Biochemist: An isoleucine on one strand of our target, dynein light chain from Trichinella, lies in the middle of the site covered by an antibody Fv.

The target is: MSDHLEKFEKSLSEKYSRNVVILCQEMPNRYVALAVHVAAKGINRELPMEKIVDRIVEACTRAKGHSHWNCIAAPRFGFDVSYAEEYMLQFKIDNHSFLLFRTKEKCGNGEEE

The starting Fv is: VH: QVQLVQSGAEVKKPGSSVKVSCKASGGSLRYSLISWVRQAPGQGLEWMGWILFVIGATNYAQKFQGRVIITADESSNTAYMELNSLKSEDTAVYYCAKGLTTYESSGSYVFDGALDIWGQGTMVTVSS VL: DIVLTQTPLSLPVSLGDQASISCRSSQSLVYTDGDSYLHWYLQKPGQSPKLLIYKASNRASGVPDRFSGSGSGTDFTLKISRVEAEDLGVYFCSQSLDFDAITFGAGTKLELK

The predicted pose of the binder on its target:
């Protein structure tokens, strides 16, 4: 893990008083900070995980409009990625695992960019 | 409802490889976890690994690490499991199974790891 | 790996009996959401396994209410209130708390006396 990622991780963990771990980051720090913010706030408010993933997708959609955002949550969720989607983030907050990624919607009309 | 149909039975020699297919109808596997589980004759169930279709993410049981390759072809809605360096103890029925999605809403998914839809199984016999 | 121990390994019954099958885990299966990630499957002779119960106590779609699951943490029970002929087969418990190492119990064969 690079020093830059480690410092970013630590700052996020301190900000939310949670153990934030970034496992794979292929998106700008701005979107990472947004996703972690929404997830950590939802966890702190004890929202159901379903609501937390909905809020993450909604926040990312507002920040990068006309994009198809996807968020998957599961317990203890690790993996190797064999191909990359555009904008991908794998992170954990405590024991909650998240995978956030943007898909390019070119099937049909392509208007969901 | 999604249905999983697997390729037919295979007879293989020790040291060779087998590739079993698992094709879905009645729905897309794009946002699904597909697990492979095997069962030796008269024995219990053994998880081999899973794949998350949309990004090709895989996870393999430690026992099979280095011998198993799980892949997905989204265009044909098909998962594949390849097992290399076959031995007689690899004789088993190989199942694909779809993970239960306990929440699905426009872009949001939560998995609990239960396997709710299973293929019919593929017998692989390894003998000289 | 999380080890699941099923008892008994064979359970002879008469039709109409109540049946009870135990699964014990080597470590707690409770996730931070309060749920236990323990699932039950039935494999009838010559068939693929079928999901009966997920997360300890939730019946899967189409599963009769004579099947009930209970327990939390390390000790789990599957009960069949009145055994019918179609209930005969092998019952497996499985855990997914560790998505990186999903495991199954050895199975309990429910068979006629």
């Amino acid at each position: 893990m690079s020093d830059h990622l480690e410092k970013f991780e630590k700052s996020l963990s301190e900000k939310y008083s949670r153990n934030v771990v970034i496992l794979c980051q292929e998106m700008p720090n701005r979107y990472v900070a947004l996703a972690v913010h929404v997830a950590a706030k939802g966890i702190n408010r004890e929202l159901p995980m379903e609501k937390i993933v909905d809020r993450i997708v909604e926040a990312c959609t507002r920040a990068k409009g006309h994009s198809h955002w996807n968020c998957i949550a599961a317990p203890r969720f690790g993996f190797d990625v064999s191909y990359a989607e555009e904008y991908m983030l794998q992170f954990k907050i405590d024991n909650h695992s998240f995978l956030l990624f943007r898909t390019k919607e070119k099937c049909g009309n392509g208007e969901e960019e | 409802q999604v249905q999983l149909v697997q390729s037919g039975a295979e007879v293989k020699k020790p040291g060779s490889s087998v590739k079993v297919s698992c094709k879905a109808s009645g729905g897309s596997l794009r946002y699904s976890l597909i697990s492979w589980v095997r069962q030796a004759p008269g024995q219990g169930l053994e998880w081999m690994g899973w794949i998350l279709f949309v990004i090709g993410a895989t996870n393999y049981a430690q026992k099979f690490q280095g011998r198993v390759i799980i892949t997905a072809d989204e265009s044909s809605n098909t998962a594949y499991m390849e097992l290399n360096s076959l031995k007689s103890e690899d004789t088993a029925v190989y199942y694909c199974a779809k993970g239960l999605t306990t929440y699905e809403s426009s872009g949001s998914y939560v998995f609990d790891g239960a396997l709710d839809i299973w293929g019919q199984g593929t017998m692989v016999t390894v003998s000289s | 790996d999380i080890v699941l121990t099923q008892t008994p390994l064979s359970l002879p019954v008469s039709l109409g009996d109540q049946a009870s099958i135990s699964c014990r885990s080597s470590q707690s299966l409770v996730y931070t959401d309060g749920d236990s990630y323990l699932h039950w499957y039935l494999q009838k002779p010559g068939q693929s396994p079928k999901l009966l119960i997920y997360k300890a106590s939730n019946r899967a779609s189409g599963v009769p209410d004579r099947f009930s699951g209970s327990g939390s943490g390390t000790d789990f029970t599957l009960k069949i209130s009145r055994v019918e002929a179609e209930d005969l087969g092998v019952y497996f418990c499985s855990q997914s708390l560790d998505f990186d190492a999903i495991t199954f119990g050895a199975g309990t064969k429910l068979e006629l006396k």

How do they meet?

Structural biologist: Every structure and binding effect here comes from computed models, with nothing measured. Numbering runs sequentially along each chain, and I label antibody residues heavy or light. That isoleucine is target I72, and CDR-H3 pairs with its strand while reaching the helix bearing E50 and D54. CDR-H2 covers target F79 and F101, and the antibody's light chain gathers around target P75.

Biochemist: What happens to binding with heavy Y109->N?

Structural biologist: It is predicted to deteriorate, so the starting design stays. This CDR-H3 tyrosine makes backbone hydrogen bonds with target C71 and A73 and rests against I72. The mutant cannot be placed reliably, but I infer that a small polar amide covers that hydrophobic spot poorly.

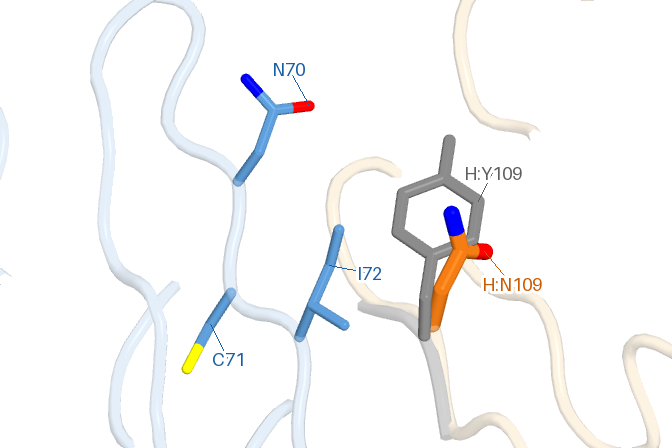
Heavy Y109->N beside target N70, C71 and I72, with the old side chain gray, the new one orange and target residues blue. In every panel, a dashed line is a polar contact in that particular model; the text counts only contacts that most of the models share.

Biochemist: Might heavy R30->I + heavy Y103->W + light Y31->F + light L97->R bind more poorly?

Structural biologist: Yes, poorer binding is expected, and none is kept. Originally, heavy R30 grazes target T103, heavy Y103 hydrogen-bonds to target D54, light Y31 bonds to target N95 and H96, and light L97 leans on target R76. Losing both hydroxyls or putting arginine beside arginine could hurt, but the mutant's position is uncertain and no replacement is isolated.

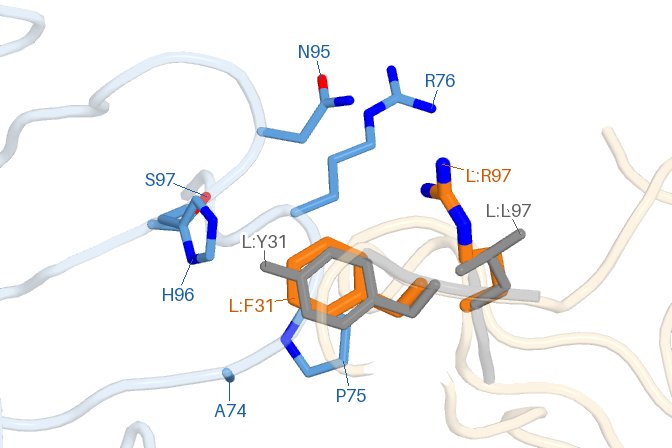
Light Y31->F + light L97->R near target P75, R76, N95 and H96.

Biochemist: Say we introduce light D100->N. Gain, loss or no real change?

Structural biologist: A predicted gain, making this the best design so far. The CDR-L3 aspartate hydrogen-bonds to the backbone of target G78, whereas asparagine only brushes R76, F77 and G78. Light Y31 also loses its bond to target H96. These contacts don't explain the gain; perhaps a neutral group is easier to shield from water here.

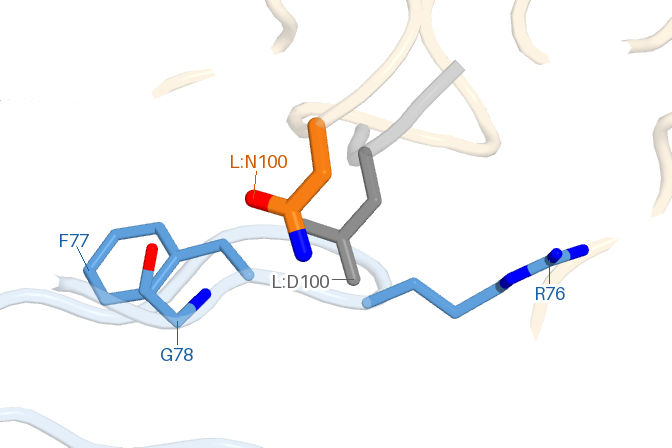
Light D100->N beside target R76, F77 and G78.

Biochemist: What does heavy Y103->R do on that background?

Structural biologist: Modelled binding weakens, so tyrosine stays. From CDR-H3, it lies against target E50 and D54 and hydrogen-bonds to D54. Arginine might seem suited to those acids, yet it finds no lasting contact, and heavy S108 loses its bond to the backbone of target V53. The ring's fit probably matters more than opposite charge.

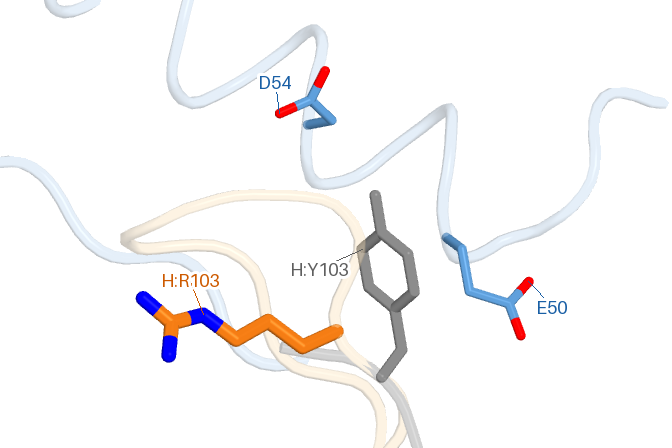
Heavy Y103->R with target E50 and D54.

Biochemist: Would you expect poorer binding from heavy T58->V + heavy N59->H + heavy Y109->K + light F99->L?

Structural biologist: Yes, that is the prediction, and the set is dropped. In CDR-H2, heavy V58 keeps the backbone bond to target D80, but heavy H59 loses the bond to target G78. Heavy K109 preserves strand pairing without covering target I72. Light L99 trades packing against target A74 and P75 for a backbone bond to R76. Lost packing may contribute, though I can't single out one replacement.

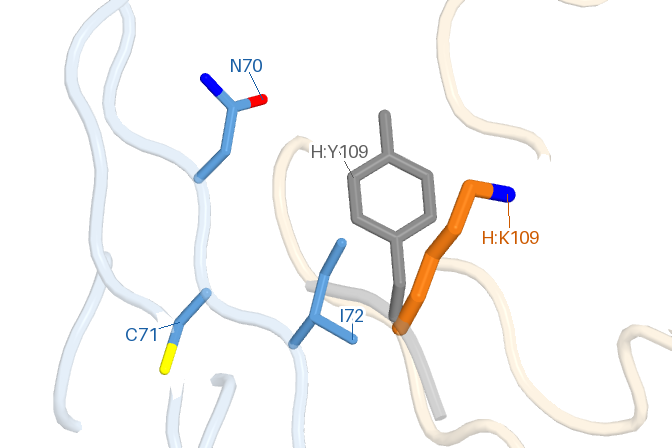
Heavy Y109->K beside target N70, C71 and I72.

Biochemist: Suppose we put in light Y31->W. Gain, loss or neither?

Structural biologist: No real change is predicted, so it isn't adopted. Both CDR-L1 rings touch target P75 and bond to the backbone of N95. Tryptophan also reaches target M49 and A74, while target R76 gains a bond from light Q27 and loses packing from light L97. The extra ring surface brings no evident benefit.

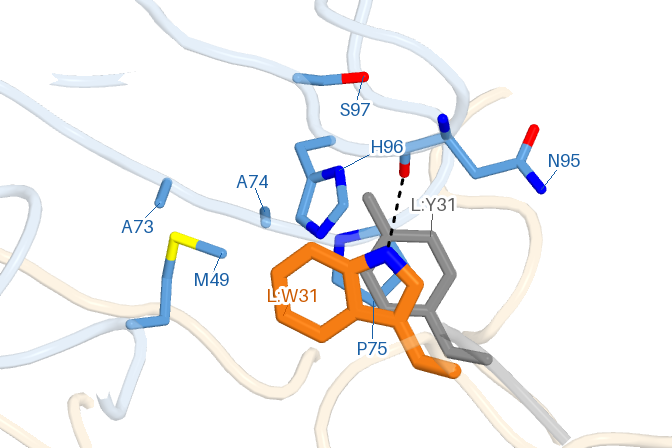
Light Y31->W among target M49, A74, P75 and N95.

Biochemist: What happens when the antibody carries light F99->M?

Structural biologist: Binding is expected to improve, and this becomes the best design so far. Phenylalanine in CDR-L3 sits against target A74, P75 and F77. Methionine keeps the latter two and adds a backbone-to-backbone bond with target R76. Its flexibility may let the main chain settle while preserving hydrophobic contact. The gain comes despite heavy R30 approaching the similarly charged target K106.

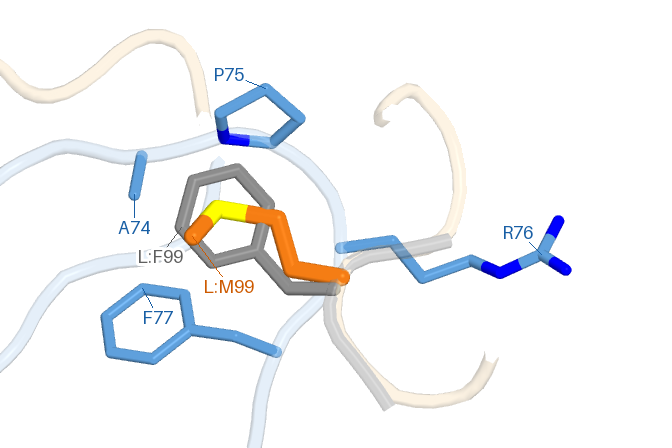
Light F99->M beside target A74, P75, R76 and F77.

Biochemist: With that methionine present, might heavy Y103->R bind more poorly?

Structural biologist: Yes, far poorer binding is expected, so it is discarded. Arginine again gives up tyrosine's hold on target E50 and D54. Heavy I55 also leaves target F79, and light M99 leaves target P75. Gains elsewhere, including a backbone bond between heavy T58 and target D80, apparently cannot compensate.

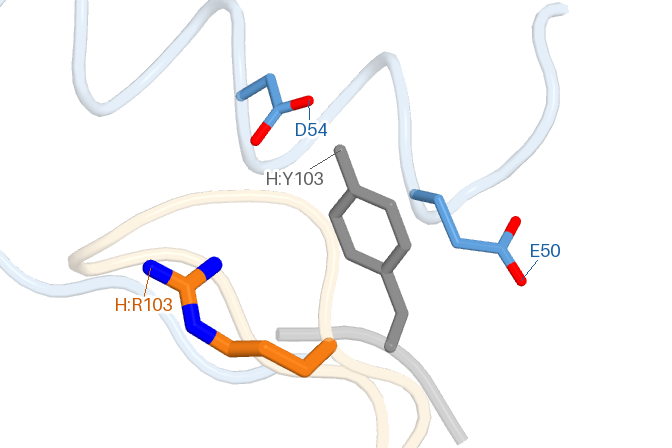
Heavy Y103->R near target E50 and D54.

Biochemist: Say we engineer in light Y31->H. Gain, loss or no real change?

Structural biologist: No real change in computed binding, so tyrosine remains. At this stage it contacts target A74 and P75 and bonds to the backbones of A74, N95 and S97. Histidine keeps the target N95 bond and nestles against P75, N95 and H96, seemingly an even trade.

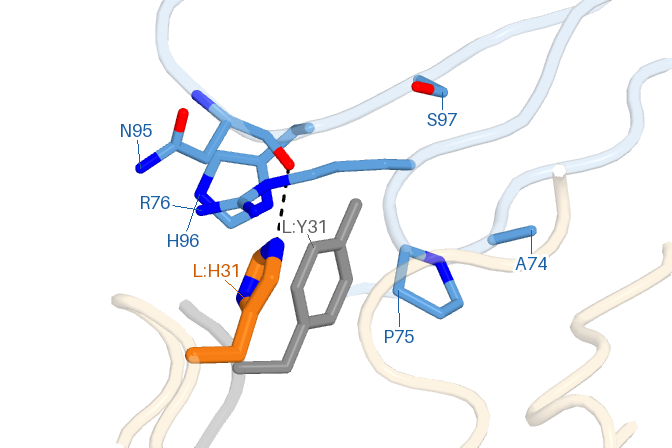
Light Y31->H among target A74, P75, N95, H96 and S97.

Biochemist: How does binding respond to heavy G56->S + heavy Y109->I + light V30->L + light Y31->H?

Structural biologist: It is predicted to improve, and all four enter the best design so far. Heavy I109 retains both strand pairing and contact with target I72, suggesting that a ring is unnecessary there. Heavy S56 skims target D80 where glycine skimmed V81, light L30 stays disengaged like the valine, and light H31 sits as just described.

Elsewhere, heavy T58 bonds to target D80, light T32 bonds to target N95 and heavy V110 meets target M49, though some other packing is lost. Histidine alone is neutral, and I can't apportion the credit further.

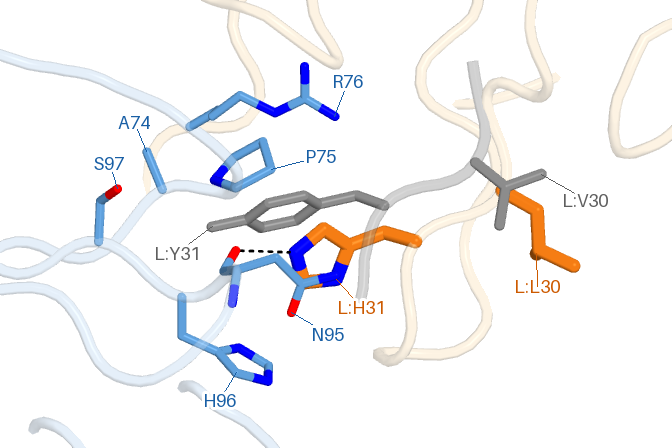
Light Y31->H + light V30->L near target P75, N95 and H96.

Biochemist: Might heavy Y103->R weaken binding in this setting?

Structural biologist: Yes, weaker binding is expected, and tyrosine is retained. Arginine once more fails to replace its contacts with target E50 and D54, and heavy S108 loses its bonds to the backbones of target V53 and D54. The tyrosine may help seat the loop against the helix.

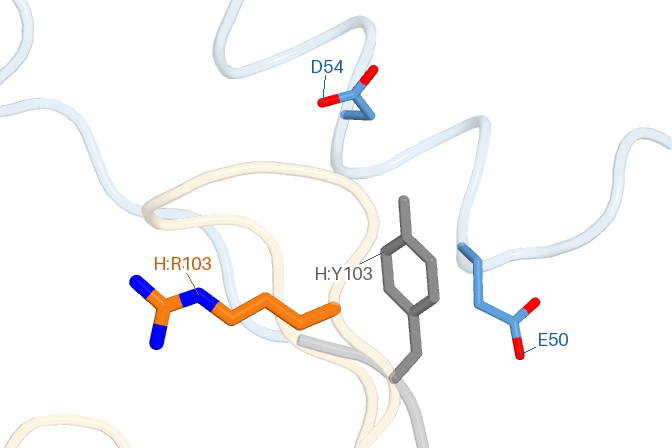
Heavy Y103->R alongside target E50 and D54.

Biochemist: Take heavy S108->D. Gain, loss or little difference?

Structural biologist: A large predicted loss, so serine stays. This small CDR-H3 residue fits against target V53 and D54, bonding to both backbones and to the D54 side chain. Aspartate forfeits those bonds, touches target V57 and puts its negative charge near D54. Repulsion probably compounds the lost bonding.

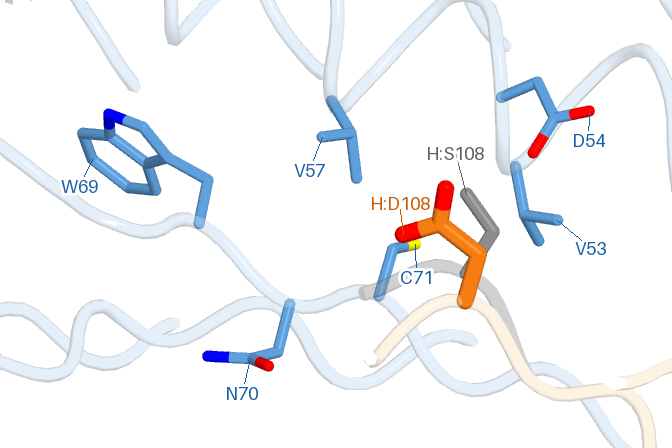
Heavy S108->D beside target V53, D54 and V57.

Biochemist: What happens with heavy T102->S?

Structural biologist: Predicted binding stays level, and threonine is kept. Neither residue steadily engages the target from this CDR-H3 position, so the methyl group seems to matter little.

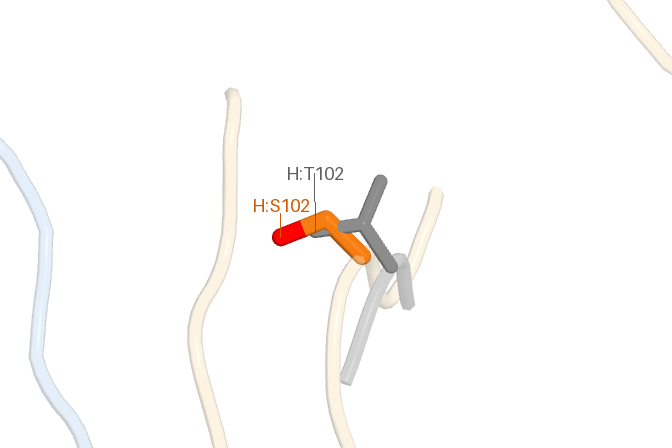
Heavy T102->S, with no target residue close enough to show.

Biochemist: Might the heavy R30->K mutant bind less well?

Structural biologist: No, similar binding is expected, and arginine stays. It only grazes target T103 from CDR-H1, and lysine keeps the charge without any persistent contact. Light T32 loses its bond to target N95, at no apparent cost.

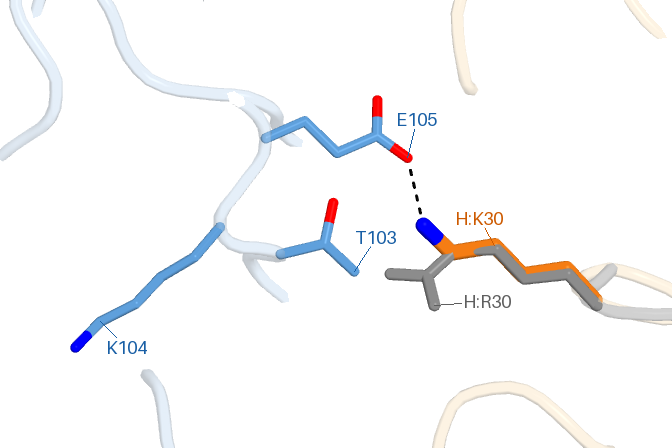
Heavy R30->K near target T103, K104 and E105.

Biochemist: Say we combine heavy L52->W + heavy I55->Y + heavy V110->Y + light H31->A. Gain, loss or neither?

Structural biologist: A large loss is predicted, so none carries forward. Beforehand, heavy L52 covers target I72 and F79, heavy I55 meets target L99 and F101, and heavy V110 meets target M49 and E50. Bigger rings could crowd these spots, while alanine lacks histidine's reach toward target P75, N95 and H96. Without a dependable structure or separate mutants, that remains conjecture.

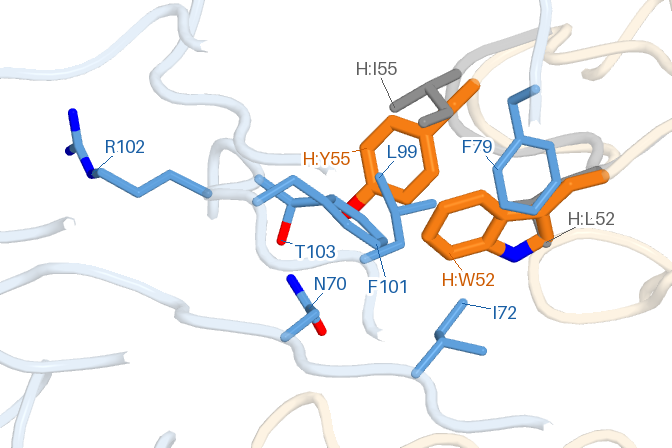
Heavy I55->Y + heavy L52->W laid onto the earlier design's pose, near target I72, F79, L99 and F101.

Biochemist: Which design comes out best overall?

Structural biologist: The one carrying heavy G56->S + heavy Y109->I + light V30->L + light Y31->H + light F99->M + light D100->N. It is predicted to bind far better than the start, with moderate confidence in the modelled interface.

Its sequence is: VH: QVQLVQSGAEVKKPGSSVKVSCKASGGSLRYSLISWVRQAPGQGLEWMGWILFVISATNYAQKFQGRVIITADESSNTAYMELNSLKSEDTAVYYCAKGLTTYESSGSIVFDGALDIWGQGTMVTVSS VL: DIVLTQTPLSLPVSLGDQASISCRSSQSLLHTDGDSYLHWYLQKPGQSPKLLIYKASNRASGVPDRFSGSGSGTDFTLKISRVEAEDLGVYFCSQSLDMNAITFGAGTKLELK

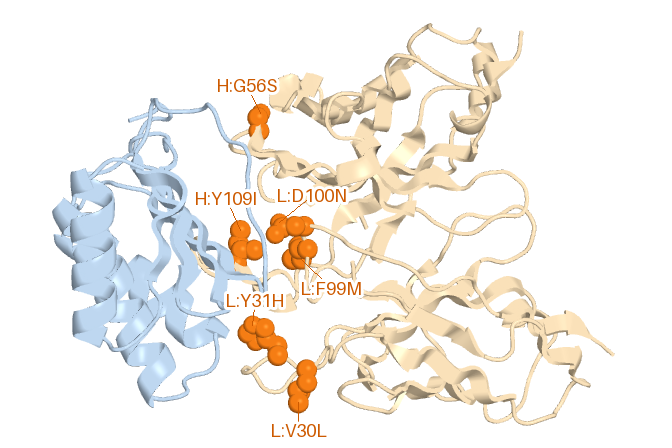
The whole final complex, with the target pale blue, the antibody pale orange and side chains differing from the start as orange spheres.

Biochemist: So what does this target want from a binder?

Structural biologist: The predictions favor a CDR-H3 backbone paired with target C71 and A73, with hydrophobic side chains at heavy 109 and 111 over target I72. Facing target D54, they favor tyrosine at heavy 103 and a small, uncharged hydrogen-bonding serine at heavy 108. Aliphatic residues at heavy 52, 55 and 110 supply further packing, though none is varied alone.

Along the target's P75 to G78 loop, they favor flexible methionine at light 99 and neutral asparagine at light 100, while light 31 accepts tyrosine, tryptophan or histidine, all rings that can bond to target N95. They argue against arginine at heavy 103, aspartate at heavy 108, asparagine at heavy 109 and, more tentatively, enlarging several aliphatic contacts into aromatics at once.